# A nanobody against archaeal ribosomal protein eS24

How does a binder cover hydrophobic side chains that lie among charged ones? That was the problem posed by this site on small ribosomal subunit protein eS24, from a Candidatus Bathyarchaeota archaeon. An extended strand and a nearby helix offered leucines, isoleucines and backbone groups, interspersed with lysines, arginines and acids.

Target sequence: MKFEVKIMDTKRNDLLRRNEVFFIVSHNGPTPSRIEIREKLANLLRIDVDRVYIVRMKTMTGARNTKGEAHIYDSPEQAKAIEPKHIIARNTPQKEEGEK

Starting nanobody: QVQLQESGGGLVQPGGSLRLSCAASGLTSGNYLWSWYRQAPGKERELVATTNSGRDYIQYADSVKGRFTISRDNAKNTVSLQMNSLKPEDTAVYYCNLLVPSSYGSGMYWGQGTQVTVSS

Here is the predicted structure of the unmutated complex.
């Protein structure tokens, strides 16, 4: 799936030791998953993906654009301490189950 | 300590050009996200252009695409913004912003701002 992430603004939250990144995703198919967007952001910053959490996504009606917000914590440990568990779960890759 | 020094602002006629530069001191080797923001009086800050260290991510605000070009000098901790075909709407204070992620945290640094005025 092809998509582009465009960062629209970045704010620093020193109290929670994270950056709050506001972005738009342009896509020519289904909305990309949180996992795909998370990996793209981590790659462009060249950081550990376990520091990056997609916390909001909203697809515009009739458009191939999705607005979103990511929290990028200073460390994976800070993320686990601060980010709500349900957000962490939505940003965790699901393991593909093997059949035997 | 990371410090950012901006230069190149000034007064220019509509249709003119300016080149802004931002030099960083106190950086070590690493991956950075360099951005130019601008803020006109009474308006919210707006991201204008961004590039990462690998230059495989380069993005512009729609209002400046095709007129502005962000670039980095090799091996130097400097980012530039070439602004062509300037319009009165481009009048703002322009800020250099640097995001420095590391294994032990992230730093975000701002320059002092440089005024760009586009007026007849």
């Amino acid at each position: 799936m092809k998509f582009e992430v465009k960062i629209m603004d970045t704010k620093r939250n020193d109290l929670l030791r994270r950056n709050e990144v506001f972005f738009i995703v342009s896509h020519n198919g289904p909305t990309p998953s949180r996992i795909e967007i998370r990996e793209k952001l981590a790659n462009l910053l060249r950081i550990d993906v376990d520091r990056v959490y997609i916390v909001r996504m909203k697809t515009m009606t009739g458009a191939r654009n999705t607005k979103g917000e990511a929290h990028i914590y200073d460390s994976p440990e800070q993320a686990k301490a601060i980010e709500p568990k349900h957000i962490i779960a939505r940003n965790t890759p699901q393991k593909e189950e093997g059949e035997k | 300590q990371v410090q950012l020094q901006e230069s190149g602002g000034g007064l220019v006629q509509p249709g003119g050009s300016l080149r802004l530069s931002c030099a960083a001191s106190g950086l070590t080797s690493g991956n950075y996200l360099w951005s130019w923001y601008r803020q006109a009086p009474g308006k919210e800050r707006e991201l204008v252009a961004t590039t990462n260290s690998g230059r495989d991510y380069i993005q512009y605000a729609d209002s400046v695409k095709g007129r502005f070009t962000i670039s980095r000098d090799n091996a130097k901790n400097t980012v530039s913004l070439q602004m062509n075909s300037l319009k009165p709407e481009d009048t703002a204070v322009y800020y250099c912003n640097l995001l420095v992620p590391s294994s032990y945290g992230s730093g975000m640094y701002w320059g002092q701002g440089t005024q760009v005025t586009v007026s007849s």

Residues are numbered sequentially along each chain, without an antibody numbering scheme. All structures and effects on binding described here were computed, and none was measured.

## Trial 1: N to D at position 31, L to Y at position 33, D to G at position 56

In the nanobody's CDR1, N31 rested against target R46 and L33 against target L45, while D56 in CDR2 formed a salt bridge with that same arginine. The combination was predicted to be strongly deleterious, and the starting design stayed. No reliable pose emerged. Losing the bridge or crowding the leucine with tyrosine could each have contributed.

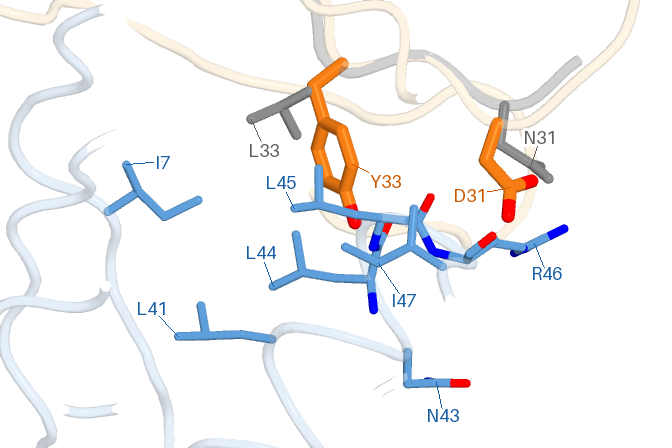
L to Y at position 33 and N to D at position 31, overlaid on the earlier pose near target L45 and R46, with old side chains gray, new ones orange and target residues blue. In every panel, a dashed line is a polar contact in that particular model; a bond that most other predictions lack is treated as absent in the text.

## Trial 2: Y to E at position 57, P to N at position 101, G to T at position 105

The binder's Y57 lay against target I7 and L44 and hydrogen-bonded to the I7 backbone. In CDR3, P101 touched target I47, and G105 grazed target R51 and D74. Predicted affinity was much lower, and the variant could not be placed with confidence. Two nonpolar contacts had been handed to polar side chains, a plausible cost.

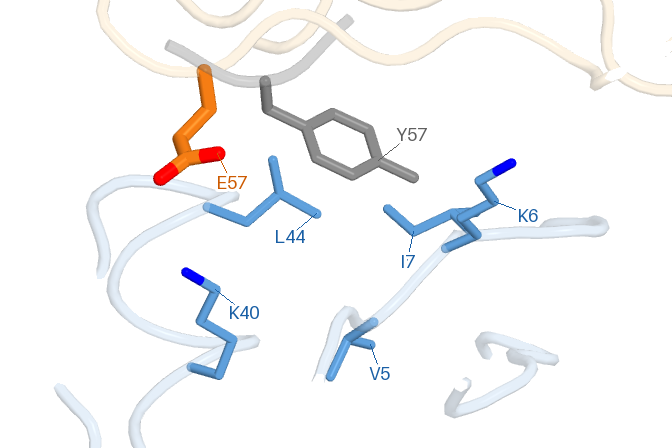
Y to E at position 57, near target I7 and L44.

## Trial 3: Q to D at position 59, S to K at position 106

The nanobody's Q59 leaned on target K6. Its S106 hydrogen-bonded to target R51 and, through its backbone, to target D74. This pair ranked far lower, with no dependable pose. A long, positive lysine may have been awkward where a small hydroxyl met an arginine, though the aspartate could also have been responsible.

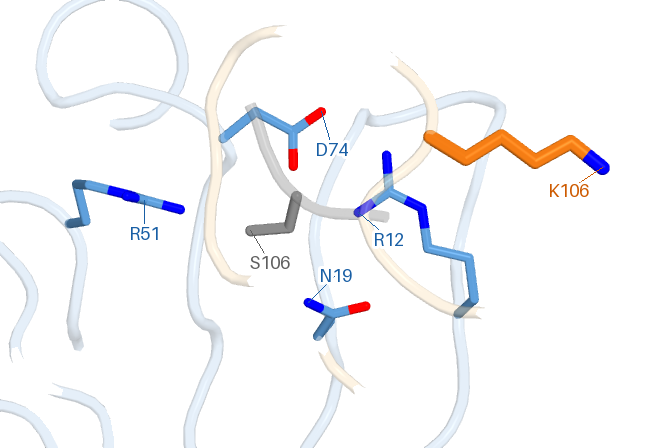
S to K at position 106, overlaid on the earlier pose among target R12, R51 and D74.

## Trial 4: R to G at position 55, M to I at position 108

Binder R55 had no persistent partner, whereas M108 lay along target T10, K11 and R12. The changes were predicted to be neutral and were not kept. Isoleucine retained those contacts and added target N19, while small gains and losses occurred elsewhere along the strand. Another aliphatic side chain apparently sufficed here.

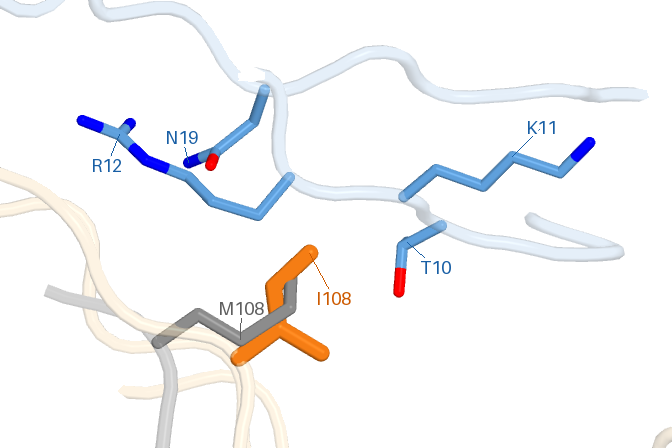
M to I at position 108, beside target T10, K11, R12 and N19.

## Trial 5: N to V at position 31, G to L at position 54, L to N at position 99

Binder N31 contacted target R46, which G54 only brushed, and binder L99 sat against target N19 and L45. Together the changes were predicted to be severely damaging. The bound arrangement became uncertain, so the cause is conjectural: asparagine may have covered the target leucine poorly, or the loop may have needed its glycine.

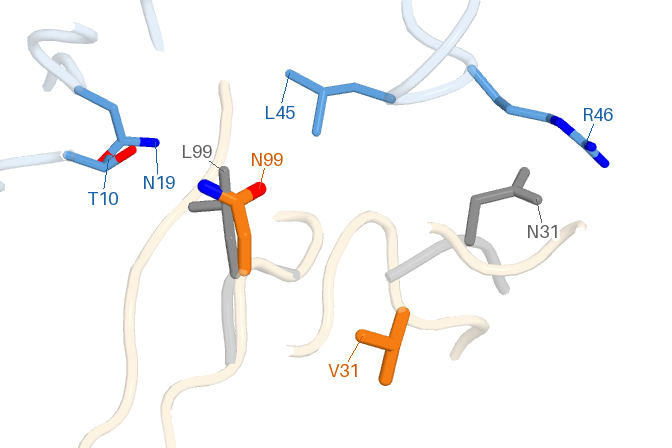
N to V at position 31 and L to N at position 99, overlaid on the earlier pose near target N19, L45 and R46.

## Trial 6: N to Q at position 31, S to P at position 103

These changes lengthened the binder amide beside target R46 and replaced a CDR3 serine that scarcely reached target D74. They were predicted to be tolerated, without gain, and were dropped. Glutamine still lay against the arginine and proline just grazed target R51, so little had altered.

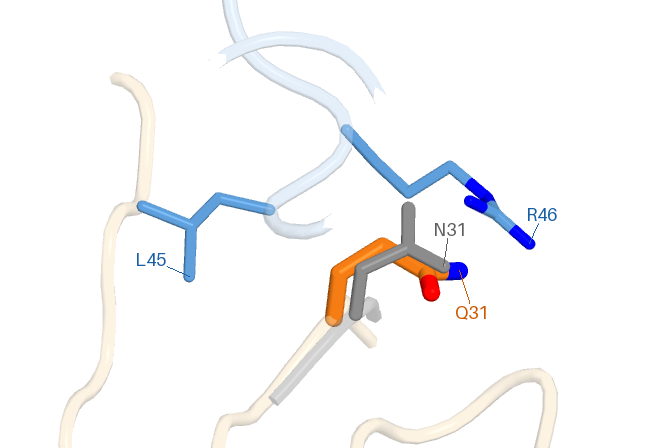
N to Q at position 31, beside target L45 and R46.

## Trial 7: D to Y at position 56, S to Q at position 106

Binder D56 paired with target R46, and S106 linked target R51 and D74. With both enlarged, predicted affinity was far lower and no convincing complex was obtained. Tyrosine could not supply the negative charge, and glutamine may have overreached the serine's partners.

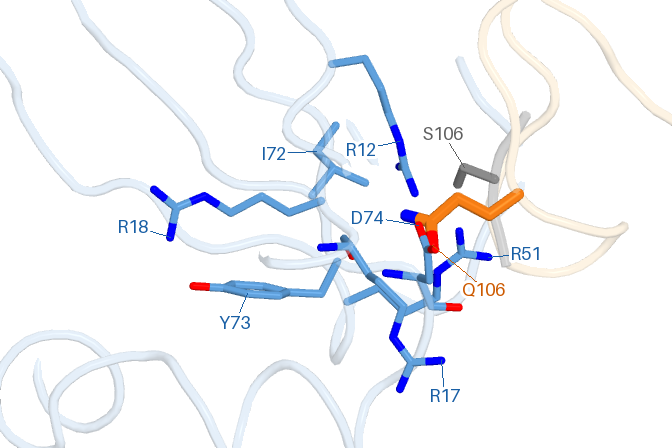
S to Q at position 106, overlaid on the earlier pose near target R12, R51 and D74.

## Trial 8: N to D at position 52, Y to E at position 104

In CDR2, N52 hydrogen-bonded to the backbone of target L44, while Y104 in CDR3 had no regular contact. Introducing the two acids was predicted to be highly deleterious and left the pose unresolved. Aspartate normally cannot donate a hydrogen bond, and its charge may have been unwelcome facing a backbone carbonyl.

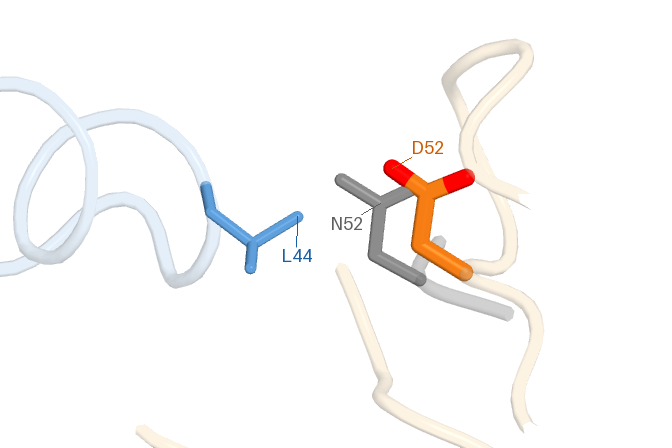
N to D at position 52, next to target L44.

## Trial 9: D to H at position 56, P to N at position 101

The binder residues replaced were the salt-bridge partner of target R46 and the proline on target I47. The variant ranked much lower and had no trustworthy pose. Both positions had featured in earlier losses, always with other changes, so neither could be singled out.

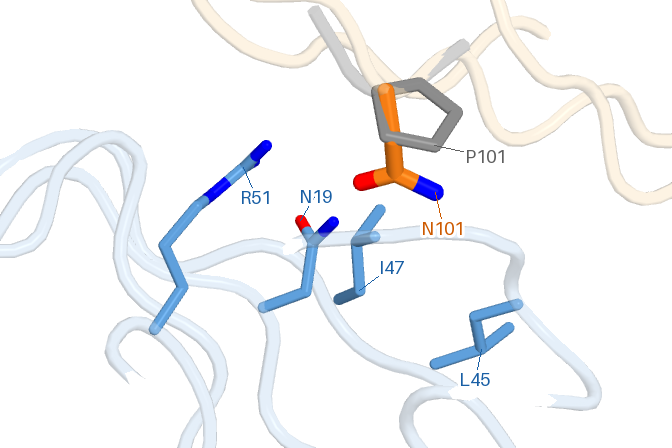
P to N at position 101, near target L45, I47 and R51.

## Trial 10: P to W at position 101, Y to K at position 104

Binder P101 touched only target I47, and Y104 had no lasting partner. This pair was predicted to be beneficial and became the best design so far. Tryptophan spread across target N19, L45, I47 and I72, while lysine just reached target D74. New hydrogen bonds joined binder N31, Y37 and G105 to the target's R46 backbone, D9 and R51, respectively. Fuller coverage of the hydrophobic patch was a likely reason, although the changes arrived together.

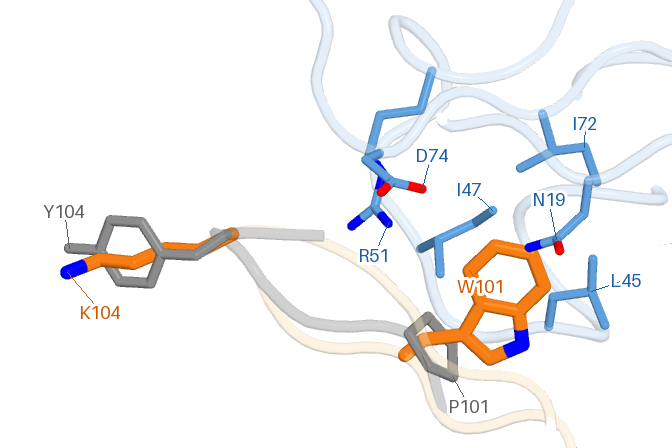
P to W at position 101 and Y to K at position 104, with target N19, L45, I47, I72 and D74.

## Trial 11: N to R at position 31, D to W at position 56, Q to T at position 59

Binder N31 now bonded to the backbone of target R46, D56 paired with its side chain, and Q59 touched target K6. Predicted affinity was much lower than for the new best design, with no credible pose. Removing an acid and adding a base beside the target arginine probably made that region electrostatically unfavorable.

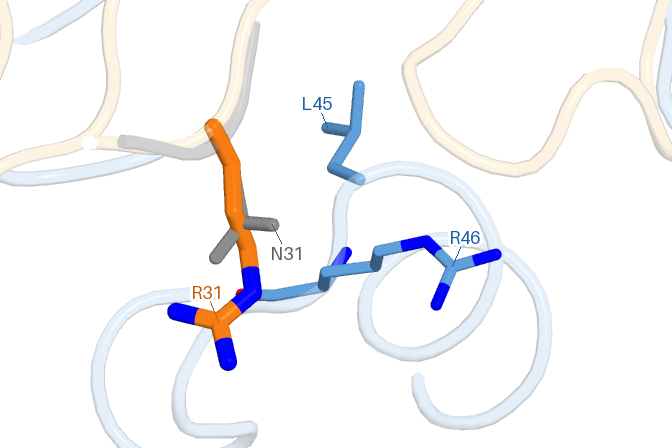
N to R at position 31, overlaid on the earlier pose beside target L45 and R46.

## Trial 12: W to D at position 101, G to D at position 105, M to E at position 108

In CDR3, W101 covered the hydrophobic patch, the G105 backbone bonded to target R51, and M108 lay along target T10 to R12. Three acids here were predicted to be very damaging, and the binder's placement became unreliable. Nearby target bases presumably could not compensate for lost packing and the cost of burying charge.

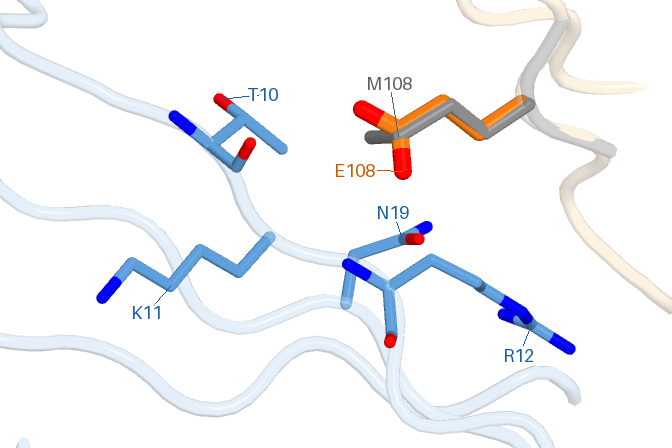
M to E at position 108, overlaid on the earlier pose near target T10, K11 and R12.

## Trial 13: D to Q at position 56, Q to K at position 59, S to D at position 103

Binder D56 bridged to target R46, Q59 rested on target K6, and S103 skimmed target R51. This set ranked far lower, without a well-defined complex. It removed the bridging charge and set a lysine beside a lysine, either of which could have mattered.

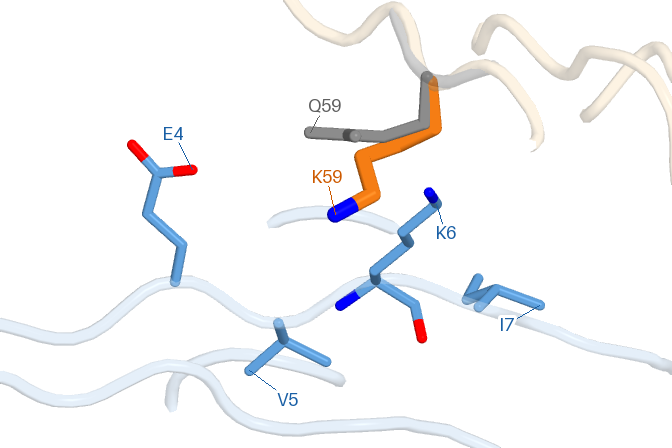
Q to K at position 59, overlaid on the earlier pose near target E4 and K6.

## Trial 14: N to D at position 31, D to N at position 56

Both binder residues engaged target R46, so this exchange moved the negative charge from CDR2 to CDR1. It was predicted to be strongly deleterious. A pose was nevertheless obtained: D31 formed a salt bridge with the arginine but lacked the former backbone hydrogen bond, N56 lost steady contact, and binder L99 left target N19. The location of the acid evidently mattered.

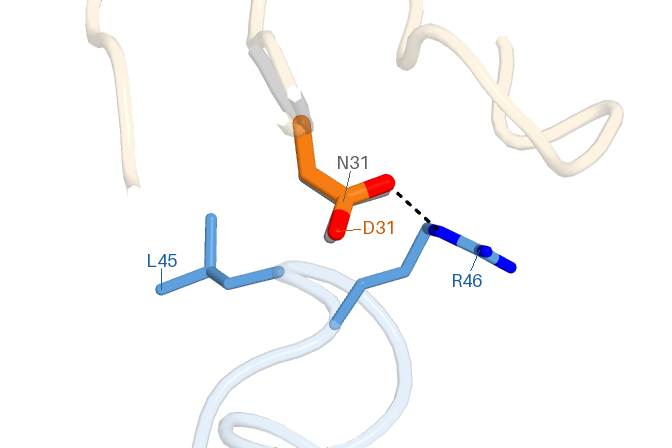
N to D at position 31, beside target L45 and R46.

## Trial 15: Y to R at position 32, S to D at position 53

Binder Y32 had no consistent target contact, and S53 only grazed target R46. The changes were predicted to be advantageous and joined W101 and K104 in the best design so far. Neither new residue touched the target steadily, and binder Y37 lost its bond to target D9. The contacts did not explain the gain.

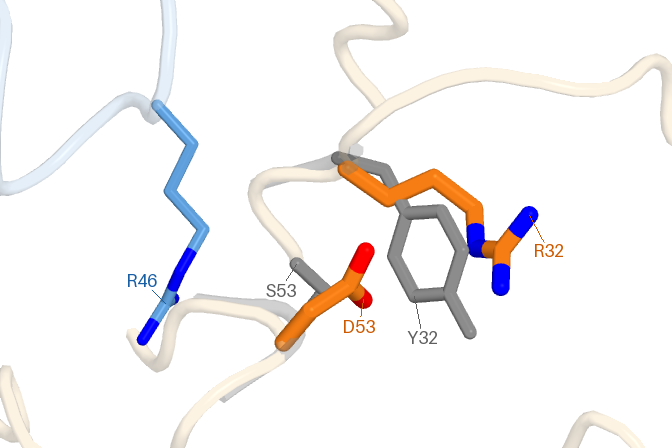
S to D at position 53 and Y to R at position 32, with target R46.

## Trial 16: N to S at position 31, K to Y at position 104

Binder N31 bonded to the backbone of target R46, and K104 lightly touched target D74. Predicted affinity was about unchanged, so neither change was retained. Serine bonded to the backbones of both target L45 and R46, while the restored tyrosine brushed target D74, S75 and E77. This suggested that the lysine was dispensable, unless serine had offset its loss.

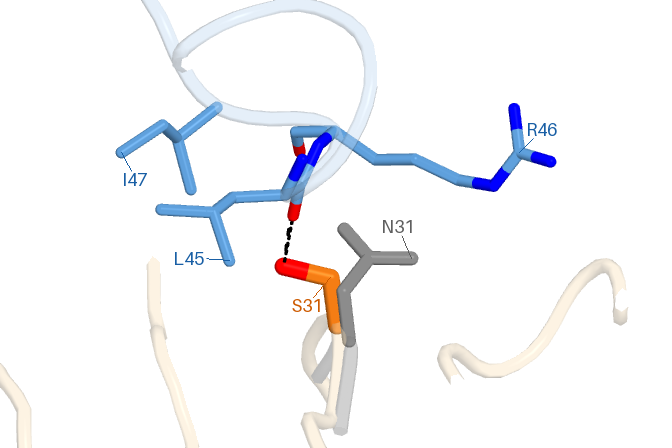
N to S at position 31, near target L45, R46 and I47.

## Trial 17: N to S at position 31, W to L at position 101, M to L at position 108

Binder N31 still held the backbone of target R46, W101 covered target L45, I47 and I72, and M108 lay on target T10 to R12. The variant ranked higher and became the best design so far. S31 bonded to the backbone of target L45, L101 kept target L45 and I47, and L108 preserved the methionine's contacts. Some packing was lost elsewhere, so better fit seemed likelier than greater coverage, though no single change could be credited.

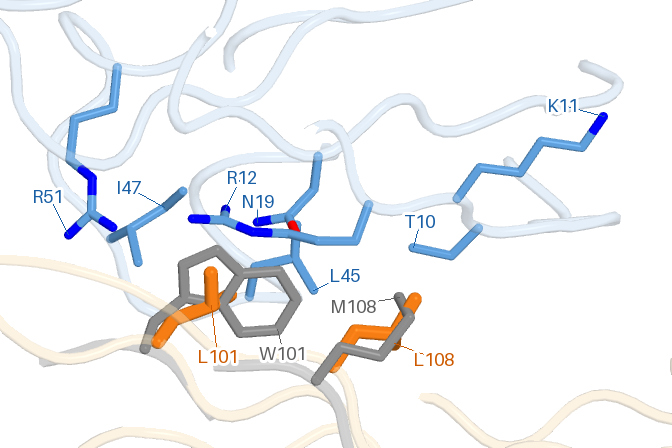
W to L at position 101 and M to L at position 108, with target T10, K11, R12, L45 and I47.

## Trial 18: N to S at position 52, G to E at position 54

Binder N52 bonded to the backbone of target L44, and G54 lay at the margin of target R46. The pair was predicted to be neutral and was not adopted. Glutamate gained a salt bridge to the arginine, but serine lost the backbone bond, and binder L33 and Y57 slipped off target L45 and I7, respectively. Gains and losses may have cancelled.

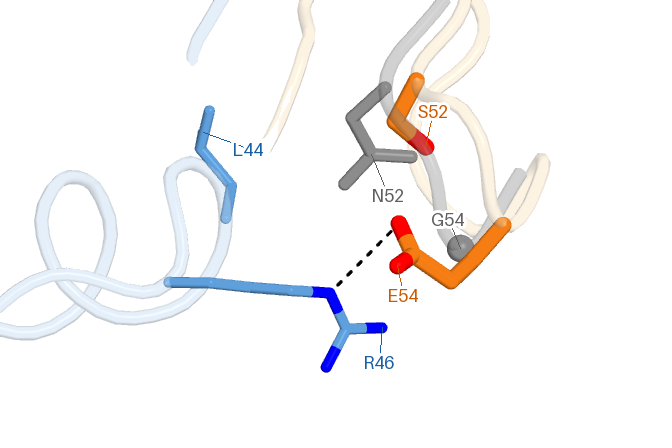
G to E at position 54 and N to S at position 52, with target L44 and R46.

## The final design and the target's preferences

The best design overall came from trial 17 and carried S31, R32, D53, L101, K104 and L108. It ranked far higher than the start, with a confidently predicted interface.

Final sequence: QVQLQESGGGLVQPGGSLRLSCAASGLTSGSRLWSWYRQAPGKERELVATTNDGRDYIQYADSVKGRFTISRDNAKNTVSLQMNSLKPEDTAVYYCNLLVLSSKGSGLYWGQGTQVTVSS

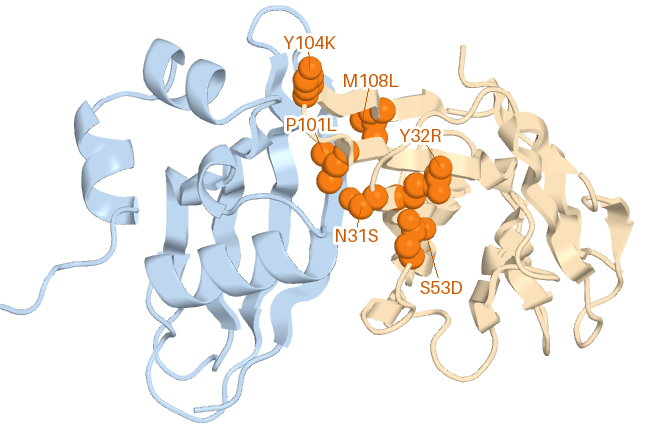
The final complex, with the target pale blue, the binder pale orange and side chains differing from the start as orange spheres.

The predictions favored hydrophobic side chains at binder position 101, over target L45 and I47, and at 108, along target T10 to R12. Leucine served at both. Binder L33 and Y57 completed the nonpolar contacts with target L45, L44 and I7, while framework Y37, L47, Y60 and D62 held the target strand.

Among polar residues, the predictions favored keeping binder D56 opposite target R46, since every variant lacking it ranked far lower. They also supported serine or an amide at 31, N52 against the target backbone, Q59 beside target K6, and small G105 and S106 near target R51 and D74.

The changes to avoid appeared to be polar replacements at hydrophobic contacts, long side chains at binder position 106, and added positive charge beside target K6 or R46. Because changes always came in groups, these preferences remain inferences from the models.